# Designing a minibinder for a DeoR/GlpR family regulator

The binder covers a surface where hydrophobic side chains from a helix and neighboring strands lie beside a lysine-bearing loop. This surface belongs to the target, a DeoR/GlpR family DNA-binding transcription regulator from Erysipelotrichaceae.

Target sequence: MSIRNIHFLDPGSTTLALAKYLPLKKGLTIVTNSLAIAQLVSDMKHDLIFTGGRLQKKGKAFVGAFTANNIDAIQIDTVFMGCDGFLNTDGPTTFSFEEVLIKQHVIKKASQKILLCDASKFEKTGTYTFASFKDYDVLITNPVSNKEKEFVKDVKEVIYVNADQ

Starting binder, 76 residues: MKATFSEWAENMDLAGVYRLARRNPGKVKEVIKLEAKKDGGEGLTEEEEKRLDELRKELEKEAEEAAKEYKERRRR

Folding the sequences together gives this model.
């Protein structure tokens, strides 16, 4: 019996895209503070733990102490996180101060940490660094230049995926 | 007895499913759409059933190749 079935999905377009593939899986427990992901998963055959809390409307994500406390009560097998960029940084960043706290709580509770981004994040830097690249087991992203590959060299494993035609 | 794409995907971790789906976004989107139509009680035409079967076979082959690459990297 596998124990790796509790998955936290962070808010964002890349993690929302991941959530759209969840119908290919069965028997997962999805934990999220994203309004959009929660609504999407609620129609699926997965268990959903929606953290709730105070809604930050810009990102349509729940943040604050209630959200953090609920995350702390959960053992998380794998977290899938996005970010707002990491050009010239030691780790992923976000523009949202309130999301920093939540992301840090999730990282602390997760056994496996996976960063999802598209190539645009190699050209951007958000305001707040929320983790080190060394904290991440995997980054899954688009092909980028050799210079840009150096930005994420401290991630344990980086996977560059080409879309099939 | 045959493993379907859906059964194969259930045995992969979610990161592997994401990688496969990202490599094949059009095919995966089409599979999900056809499976939803079938499960929703509308039923599929013969051509839609053949298309779904073809897509499942193509994606199953890609999933097997991805799983081999994934296991080999983890053995390092």
């Amino acid at each position: 019996m596998s124990i790796r079935n509790i998955h936290f999905l962070d808010p964002g377009s890349t993690t929302l895209a991941l959530a759209k593939y969840l119908p290919l899986k069965k028997g997962l427990t999805i934990v999220t503070n994203s309004l959009a992901i929660a609504q999407l998963v609620s129609d699926m055959k997965h268990d959903l733990i929606f953290t709730g809390g105070r809604l930050q409307k810009k990102g349509k994500a729940f943040v604050g102490a209630f959200t953090a406390n609920n995350i702390d009560a959960i053992q998380i097998d794998t977290v899938f996180m996005g970010c707002d960029g990491f050009l010239n940084t030691d780790g992923p960043t976000t523009f949202s101060f309130e999301e920093v706290l939540i992301k840090q709580h999730v990282i602390k509770k997760a056994s496996q940490k996976i960063l999802l981004c598209d190539a645009s994040k190699f050209e951007k830097t958000g305001t707040y660094t929320f983790a080190s690249f060394k904290d991440y087991d995997v980054l899954i992203t688009n092909p980028v230049s050799n210079k840009e590959k150096e930005f994420v060299k401290d991630v344990k494993e980086v996977i560059y995926v080409n879309a099939d035609q | 007895m045959k493993a379907t794409f859906s059964e194969w995907a259930e045995n992969m971790d979610l990161a592997g499913v994401y990688r496969l789906a990202r490599r094949n976004p059009g095919k995966v989107k089409e599979v999900i759409k056809l499976e939803a139509k079938k499960d929703g009680g509308e039923g599929l035409t013969e051509e839609e059933e053949k298309r779904l079967d073809e897509l499942r076979k193509e994606l199953e082959k890609e999933a097997e190749e991805a799983a081999k690459e994934y296991k080999e990297r983890r053995r390092r």

All structures and effects here come from computation, and none has been checked by experiment. Each mutant is built from and compared with the baseline, the best design so far. Target residues are always labelled as such; all others are the binder's.

## P25->L and R73->S

What do P25->L in helix 3 and R73->S in helix 4 do?

Prediction: Computed affinity decreases sharply. Originally, P25 only grazes target D164, and R73 grazes target E157 and I159. The mutant has no reliable pose, and such faint contacts do not explain the loss.

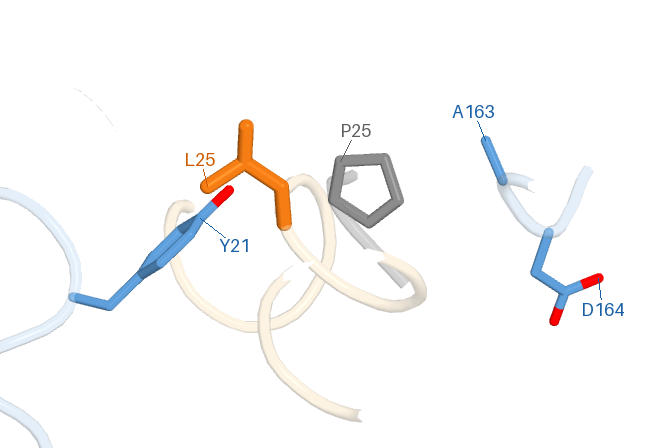
P25->L overlaid on the baseline pose near target Y21, A163 and D164, with the old side chain gray, the new one orange and target residues blue. The close-ups each come from a single predicted structure, whose polar contacts are dashed; some don't hold up in repeat predictions, and the text doesn't count them.

## E10->D and Y18->K

How do E10->D in helix 1 and Y18->K in helix 2 fare?

Prediction: The calculation strongly disfavors them. E10 hydrogen-bonds through the backbone to target K25 and forms a salt bridge with target K26, while Y18 nestles among target L18, Y21, L116 and I140. No dependable pose remains. Lysine probably suits that hydrophobic pocket poorly, though the shorter aspartate may contribute.

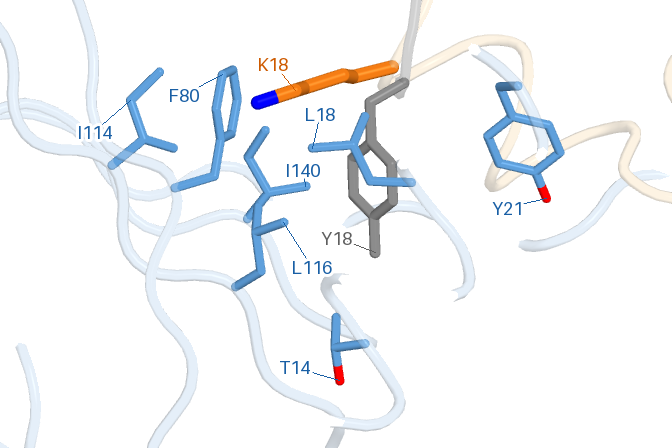
Y18->K overlaid on the baseline pose among target L18, Y21, L116 and I140.

## A3->D, R19->V and Y70->R

What follows from A3->D in the opening loop, R19->V in helix 2 and Y70->R in helix 4?

Prediction: Predicted affinity increases, and this mutant becomes the baseline. V19 keeps the arginine's contacts with target I140 and I159 and adds target V161. Unlike the tyrosine, R70 reaches target I159 and forms a salt bridge with target E157, which R74 now joins. Position 3 stays unengaged, and R22 loses its hydrogen bond to target N142. Hydrophobic fit and charge pairing may both help, but neither is isolated.

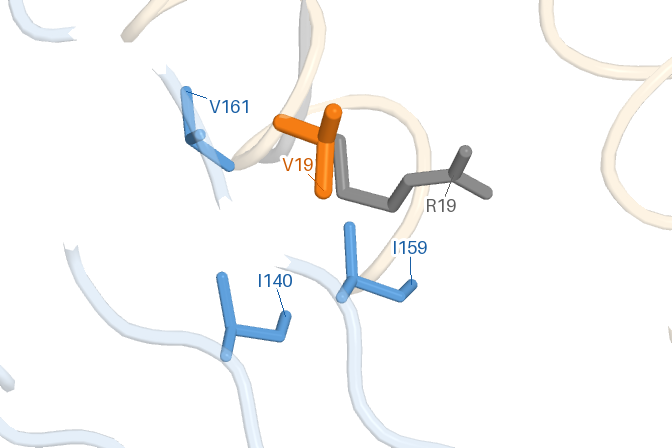
R19->V beside target I140, I159 and V161.

## F5->L, A9->G and R22->P

What is the effect of F5->L in the opening loop, A9->G in helix 1 and R22->P in helix 2?

Prediction: They are predicted to be severely damaging. In the baseline, F5 rests on target L24, A9 makes a backbone hydrogen bond to target K25, and R22 skims target N142, V161, N162 and D164. The mutant's placement is uncertain. Glycine and proline both tend to destabilize helices, which may be the cause.

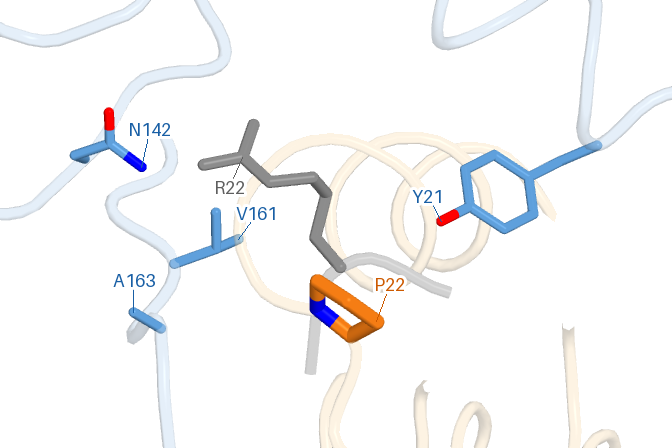
R22->P near target Y21, N142, V161 and A163.

## Y18->D and D39->N

How does the binder respond to Y18->D with D39->N in helix 3?

Prediction: Modelled affinity decreases steeply, with no trustworthy pose. D39 only brushes target K45, whereas Y18 fills the hydrophobic pocket. Replacing its ring with a short, charged side chain is the likelier cause.

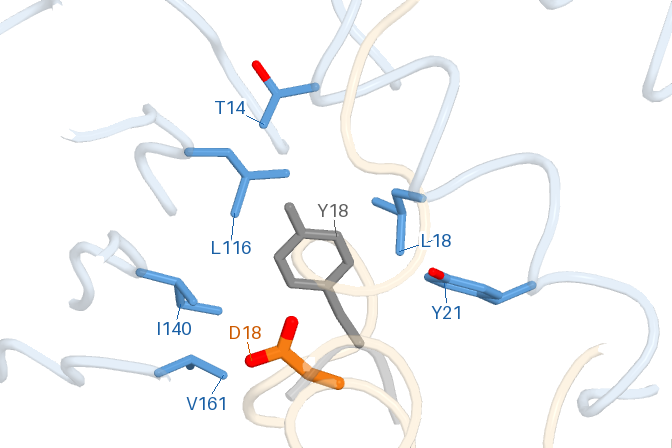
Y18->D overlaid on the baseline pose among target L18, Y21, L116 and I140.

## E10->Q and A15->E

What happens with E10->Q and, in helix 2, A15->E?

Prediction: The calculation favors the pair, and both carry forward. E10 bonded to target K25 and leaned on target K26; Q10 leans on target K25 and hydrogen-bonds to the backbone of target L24 and K26. Glutamine's amide can donate hydrogen bonds, which a carboxylate cannot. E15 keeps alanine's contact with target F80, reaches target I114 and hydrogen-bonds to target Q112. F5 also shifts from target L24 to target K26. The credit cannot be divided here.

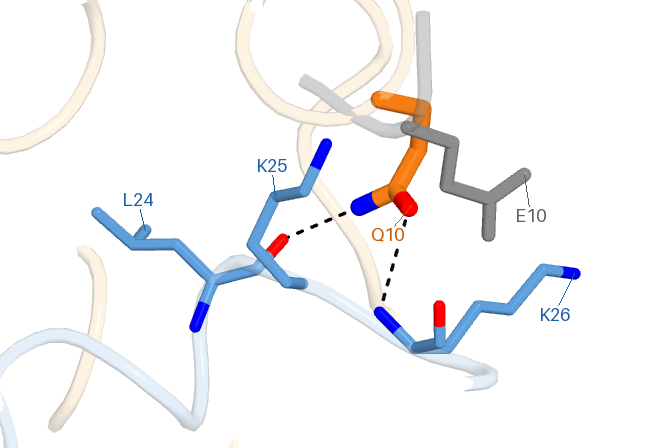
E10->Q beside target L24, K25 and K26.

## E15->K and R73->D

What comes of the charge reversals E15->K and R73->D?

Prediction: Predicted affinity decreases. K15 still touches target F80 and I114 and adds target V138, but loses the bond to target Q112. R73 forms a salt bridge with target E157 in the baseline; D73 does not, and R74 loses its bridge too. Placing an acid near that target glutamate plausibly costs binding in the model, though K15 may share the blame.

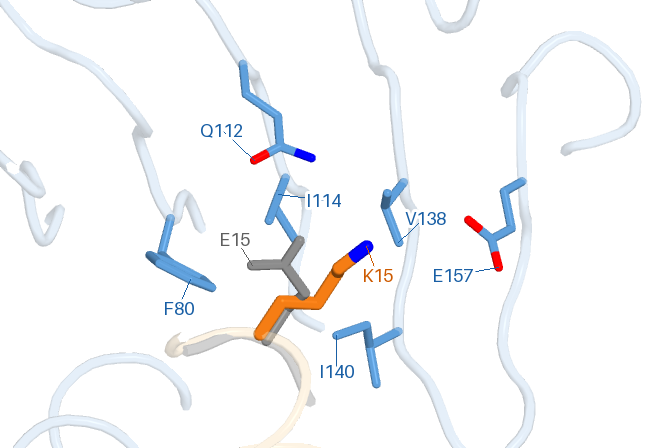
E15->K near target F80, Q112, I114 and V138.

## D39->N and E65->K

How does D39->N fare alongside E65->K in helix 4?

Prediction: The pair is predicted to be advantageous and joins the baseline. Neither new residue holds a steady target contact, and position 39 gives up its faint one with target K45. Instead, D3 forms a salt bridge with target K45, and F5 replaces Q10 against target K25. Any benefit appears indirect. The result also points to Y18->D as the problem in the earlier mutant containing D39->N.

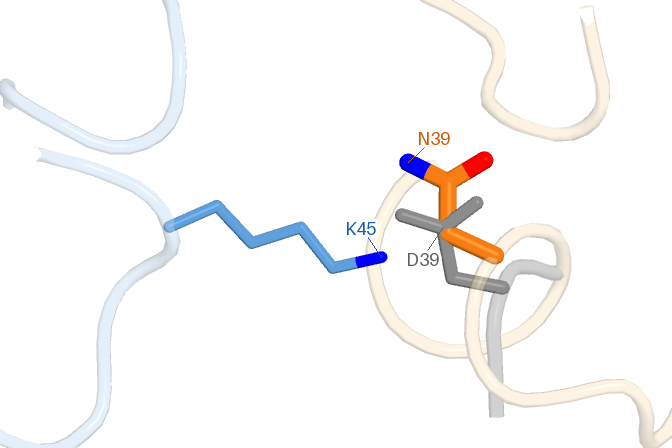
D39->N near target K45.

## K2->E and R22->L

What do K2->E in the opening loop and R22->L change?

Prediction: This mutant is disfavored by the calculation. Position 2 has no steady target contact either way. R22 lightly touches target Y21, N142 and V161 through D164, whereas L22 settles on target V161 alone, and F5 loses target K25. A long, polar side chain may suit this largely polar edge better.

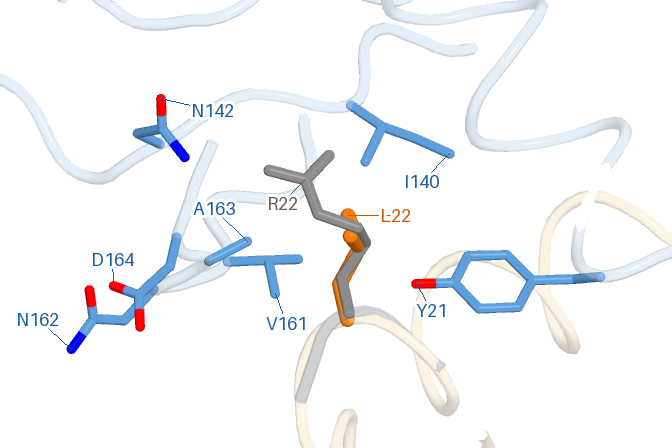
R22->L near target Y21, N142, V161 and D164.

## F5->A, S6->P and E15->A

What results from F5->A and S6->P in the opening loop, plus E15->A?

Prediction: Computed affinity decreases. F5 lay against target K25 and K26, but A5 merely grazes target L24. P6 gains a contact with target L24 that serine lacked, while W8 loses its own. A15 retains only target F80, and the bridge from D3 to target K45 disappears. With so many changes, no single cause stands out.

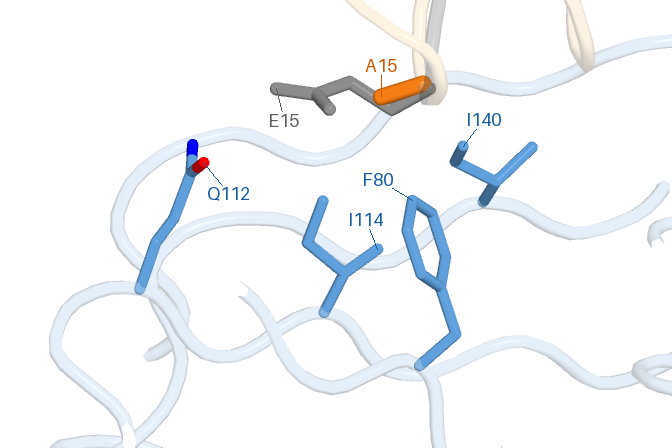
E15->A near target F80, Q112 and I114.

## K2->E, F5->A and S6->P

What if F5->A and S6->P come with K2->E?

Prediction: The combination is predicted to be damaging. P6 again meets target L24, A5 only skims target P23, L24 and K25, and E2 brushes target K45 while D3 loses its bridge there. E15 is unchanged, so suspicion falls on the loop, where alanine cannot cover lysine side chains as phenylalanine does.

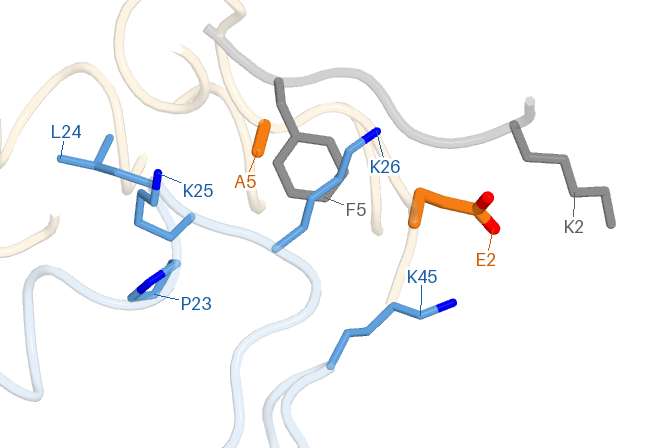
F5->A and K2->E near target P23, L24, K25, K26 and K45.

## F5->A and R22->L

How do F5->A and R22->L behave together?

Prediction: Modelled affinity decreases. A5 has no lasting target contact, and L22 rests only on target V161. D3 loses target K45, and E15 trades target F80 and Q112 for target V138. Q10 moves against target K25 and K26, apparently without making up for the missing ring.

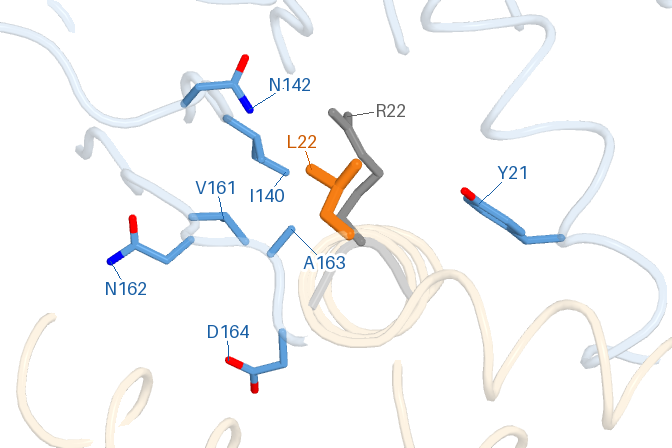
R22->L beside target V161, with target N142 and D164 nearby.

## R22->L and A66->V

What does R22->L do with A66->V in helix 4?

Prediction: The calculation disfavors this pair. Position 66 stays off the interface, and L22 again contacts just target V161. F5 leaves target K25 and K26, and D3 leaves target K45. Every mutant containing L22 falls below the baseline, which implicates it, although it is never tested alone.

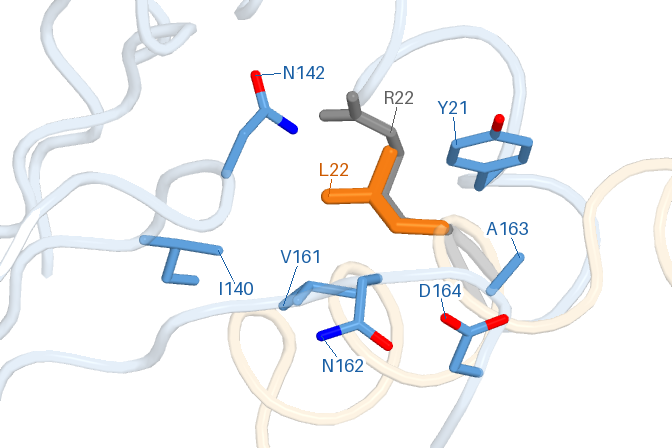
R22->L among target Y21, I140, N142 and V161.

## A9->E and E15->F

What is the outcome of A9->E with E15->F?

Prediction: Predicted affinity decreases greatly. F15 spreads over target F80, I114, V138, I140 and I159, giving up the bond to target Q112. E9 keeps its backbone bond to target K25 but loses alanine's contact with target L24. Q10 also loses its bond to target L24, and D3 its bridge. Either larger side chain may disturb the binder's grip on the loop, and broader hydrophobic contact does not rescue this mutant.

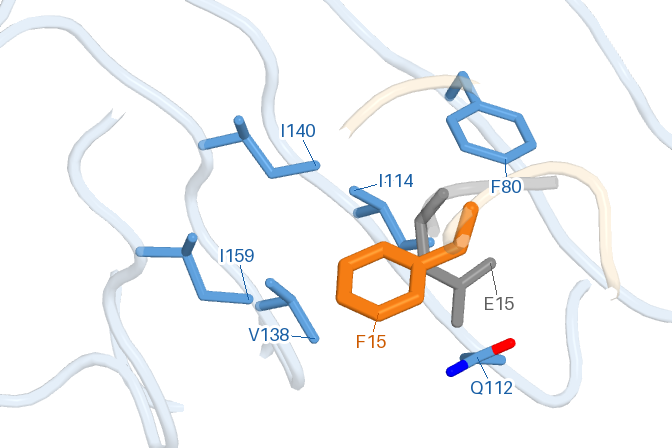
E15->F among target F80, I114, V138, I140 and I159.

## Q10->M and Y18->Q

How do the uncharged substitutions Q10->M and Y18->Q fare?

Prediction: They are predicted to be highly damaging and leave no credible pose. Methionine lacks the amide suited to bonding with the backbone of target L24 and K26, and glutamine lacks the ring that fills the pocket. Every Y18 replacement accompanies a large predicted loss, suggesting that the ring matters, though each comes with another substitution.

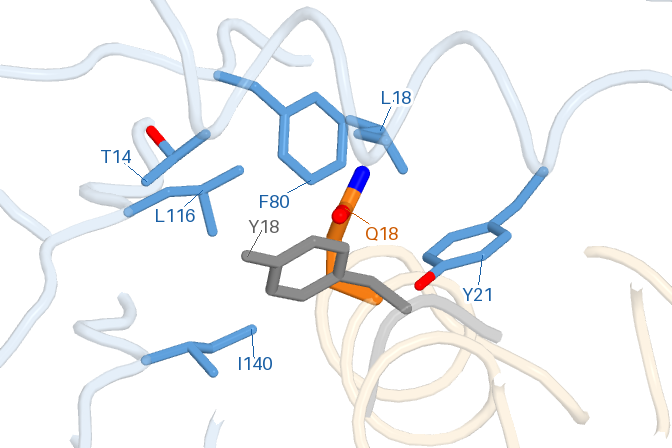
Y18->Q overlaid on the baseline pose among target L18, Y21, L116 and I140.

## E15->A and K33->E

What happens when E15->A accompanies K33->E in helix 3?

Prediction: The pair is predicted to be tolerated, with essentially no change, and the baseline stays. A15 keeps target F80 but loses target I114 and Q112, while position 33 remains out of contact. Unless E33 compensates, the glutamate's extra contacts add little, which hints that Q10 mattered more in the earlier gain.

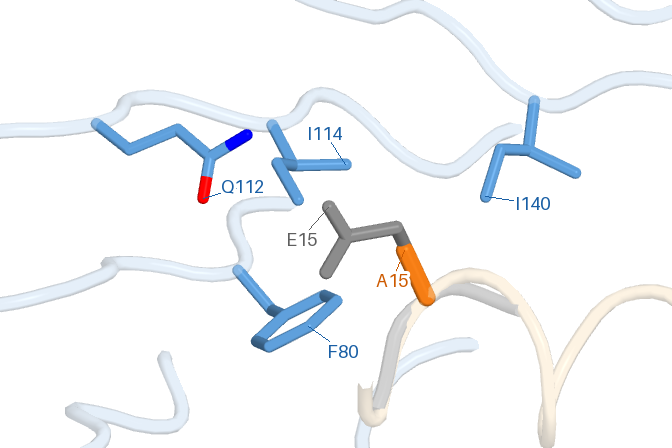
E15->A beside target F80, with target Q112 and I114 nearby.

## E15->N, A21->D and E35->Y

What follows from E15->N, A21->D in helix 2 and E35->Y in helix 3?

Prediction: The calculation heavily disfavors them and finds no convincing pose. In the baseline, E15 meets target F80, Q112 and I114, A21 sits against target Y21, and E35 grazes target P23 and L24. Pressing aspartate against an aromatic ring is a plausible cause, but the other substitutions cannot be excluded.

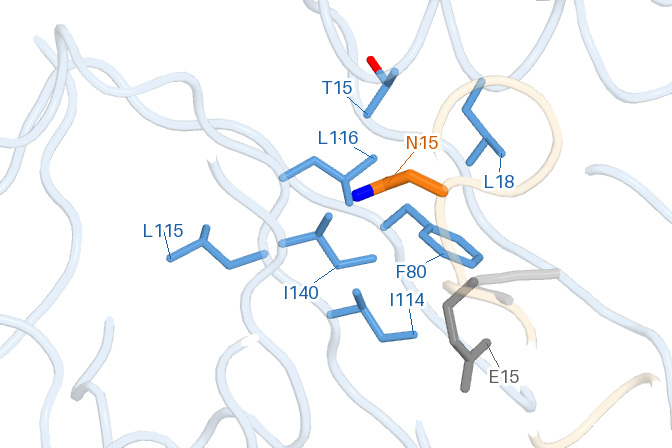
E15->N overlaid on the baseline pose near target F80, I114 and I140.

## R23->L and E35->K

What is the effect of R23->L in helix 2 with E35->K?

Prediction: Computed affinity decreases. L23 touches target V161 as arginine did, and K35 stays as peripheral to target P23 and L24 as glutamate was, so the local contacts offer no explanation. Farther away, D3 loses target K45, and F5 slides from target K25 and K26 to target L24.

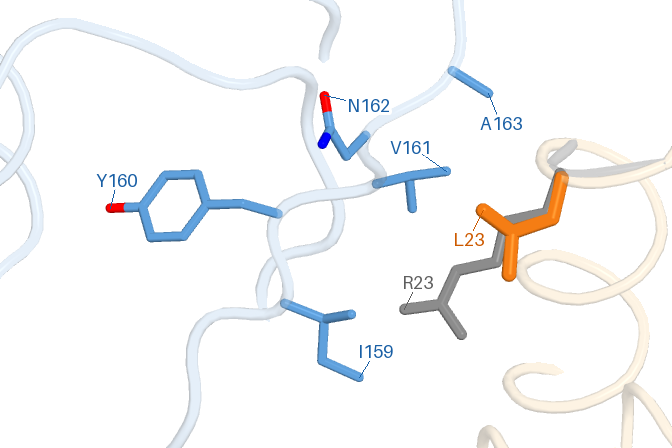
R23->L near target I159, V161 and A163.

## What this target wants from a binder

The best design carries A3->D, E10->Q, A15->E, R19->V, D39->N, E65->K and Y70->R. Its modelled interface is confident, and the calculation favors it greatly over the start.

Final sequence: MKDTFSEWAQNMDLEGVYVLARRNPGKVKEVIKLEAKKNGGEGLTEEEEKRLDELRKELEKEAEKAAKERKERRRR

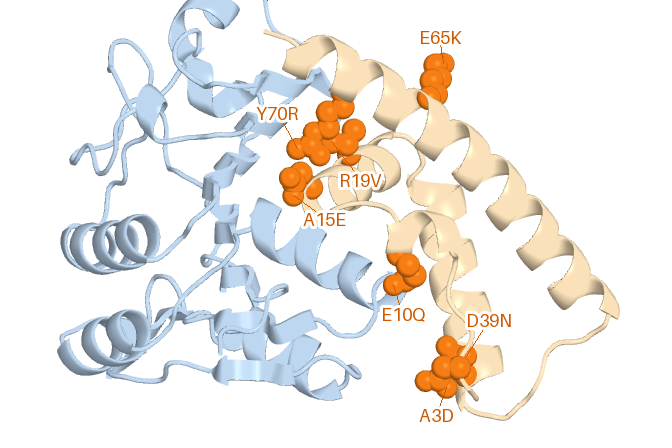
The whole final complex, with the target pale blue, the binder pale orange and side chains that differ from the start as orange spheres.

The predictions favor a hydrophobic center on helix 2: aromatic Y18 among target L18, Y21, L116 and I140, small A21 against target Y21, and V19 on target I140 and I159. L14, V28 and I32 extend this surface but were never varied. Position 15 accepts glutamate or alanine.

At the target's L24 to K26 loop, the predictions favor a ring at position 5, alanine at 9 and a hydrogen-bonding glutamine at 10. Around the rim they favor complementary charges: D3 for target K45, and R70, R73 and R74 for target E157.

Because substitutions came in groups, the cautions are inferences. The calculations argue against replacing Y18 with lysine, aspartate or glutamine, placing acids at 21 or 73, shrinking F5, putting leucine at 22 or 23, and inserting glycine or proline into the contacting helices.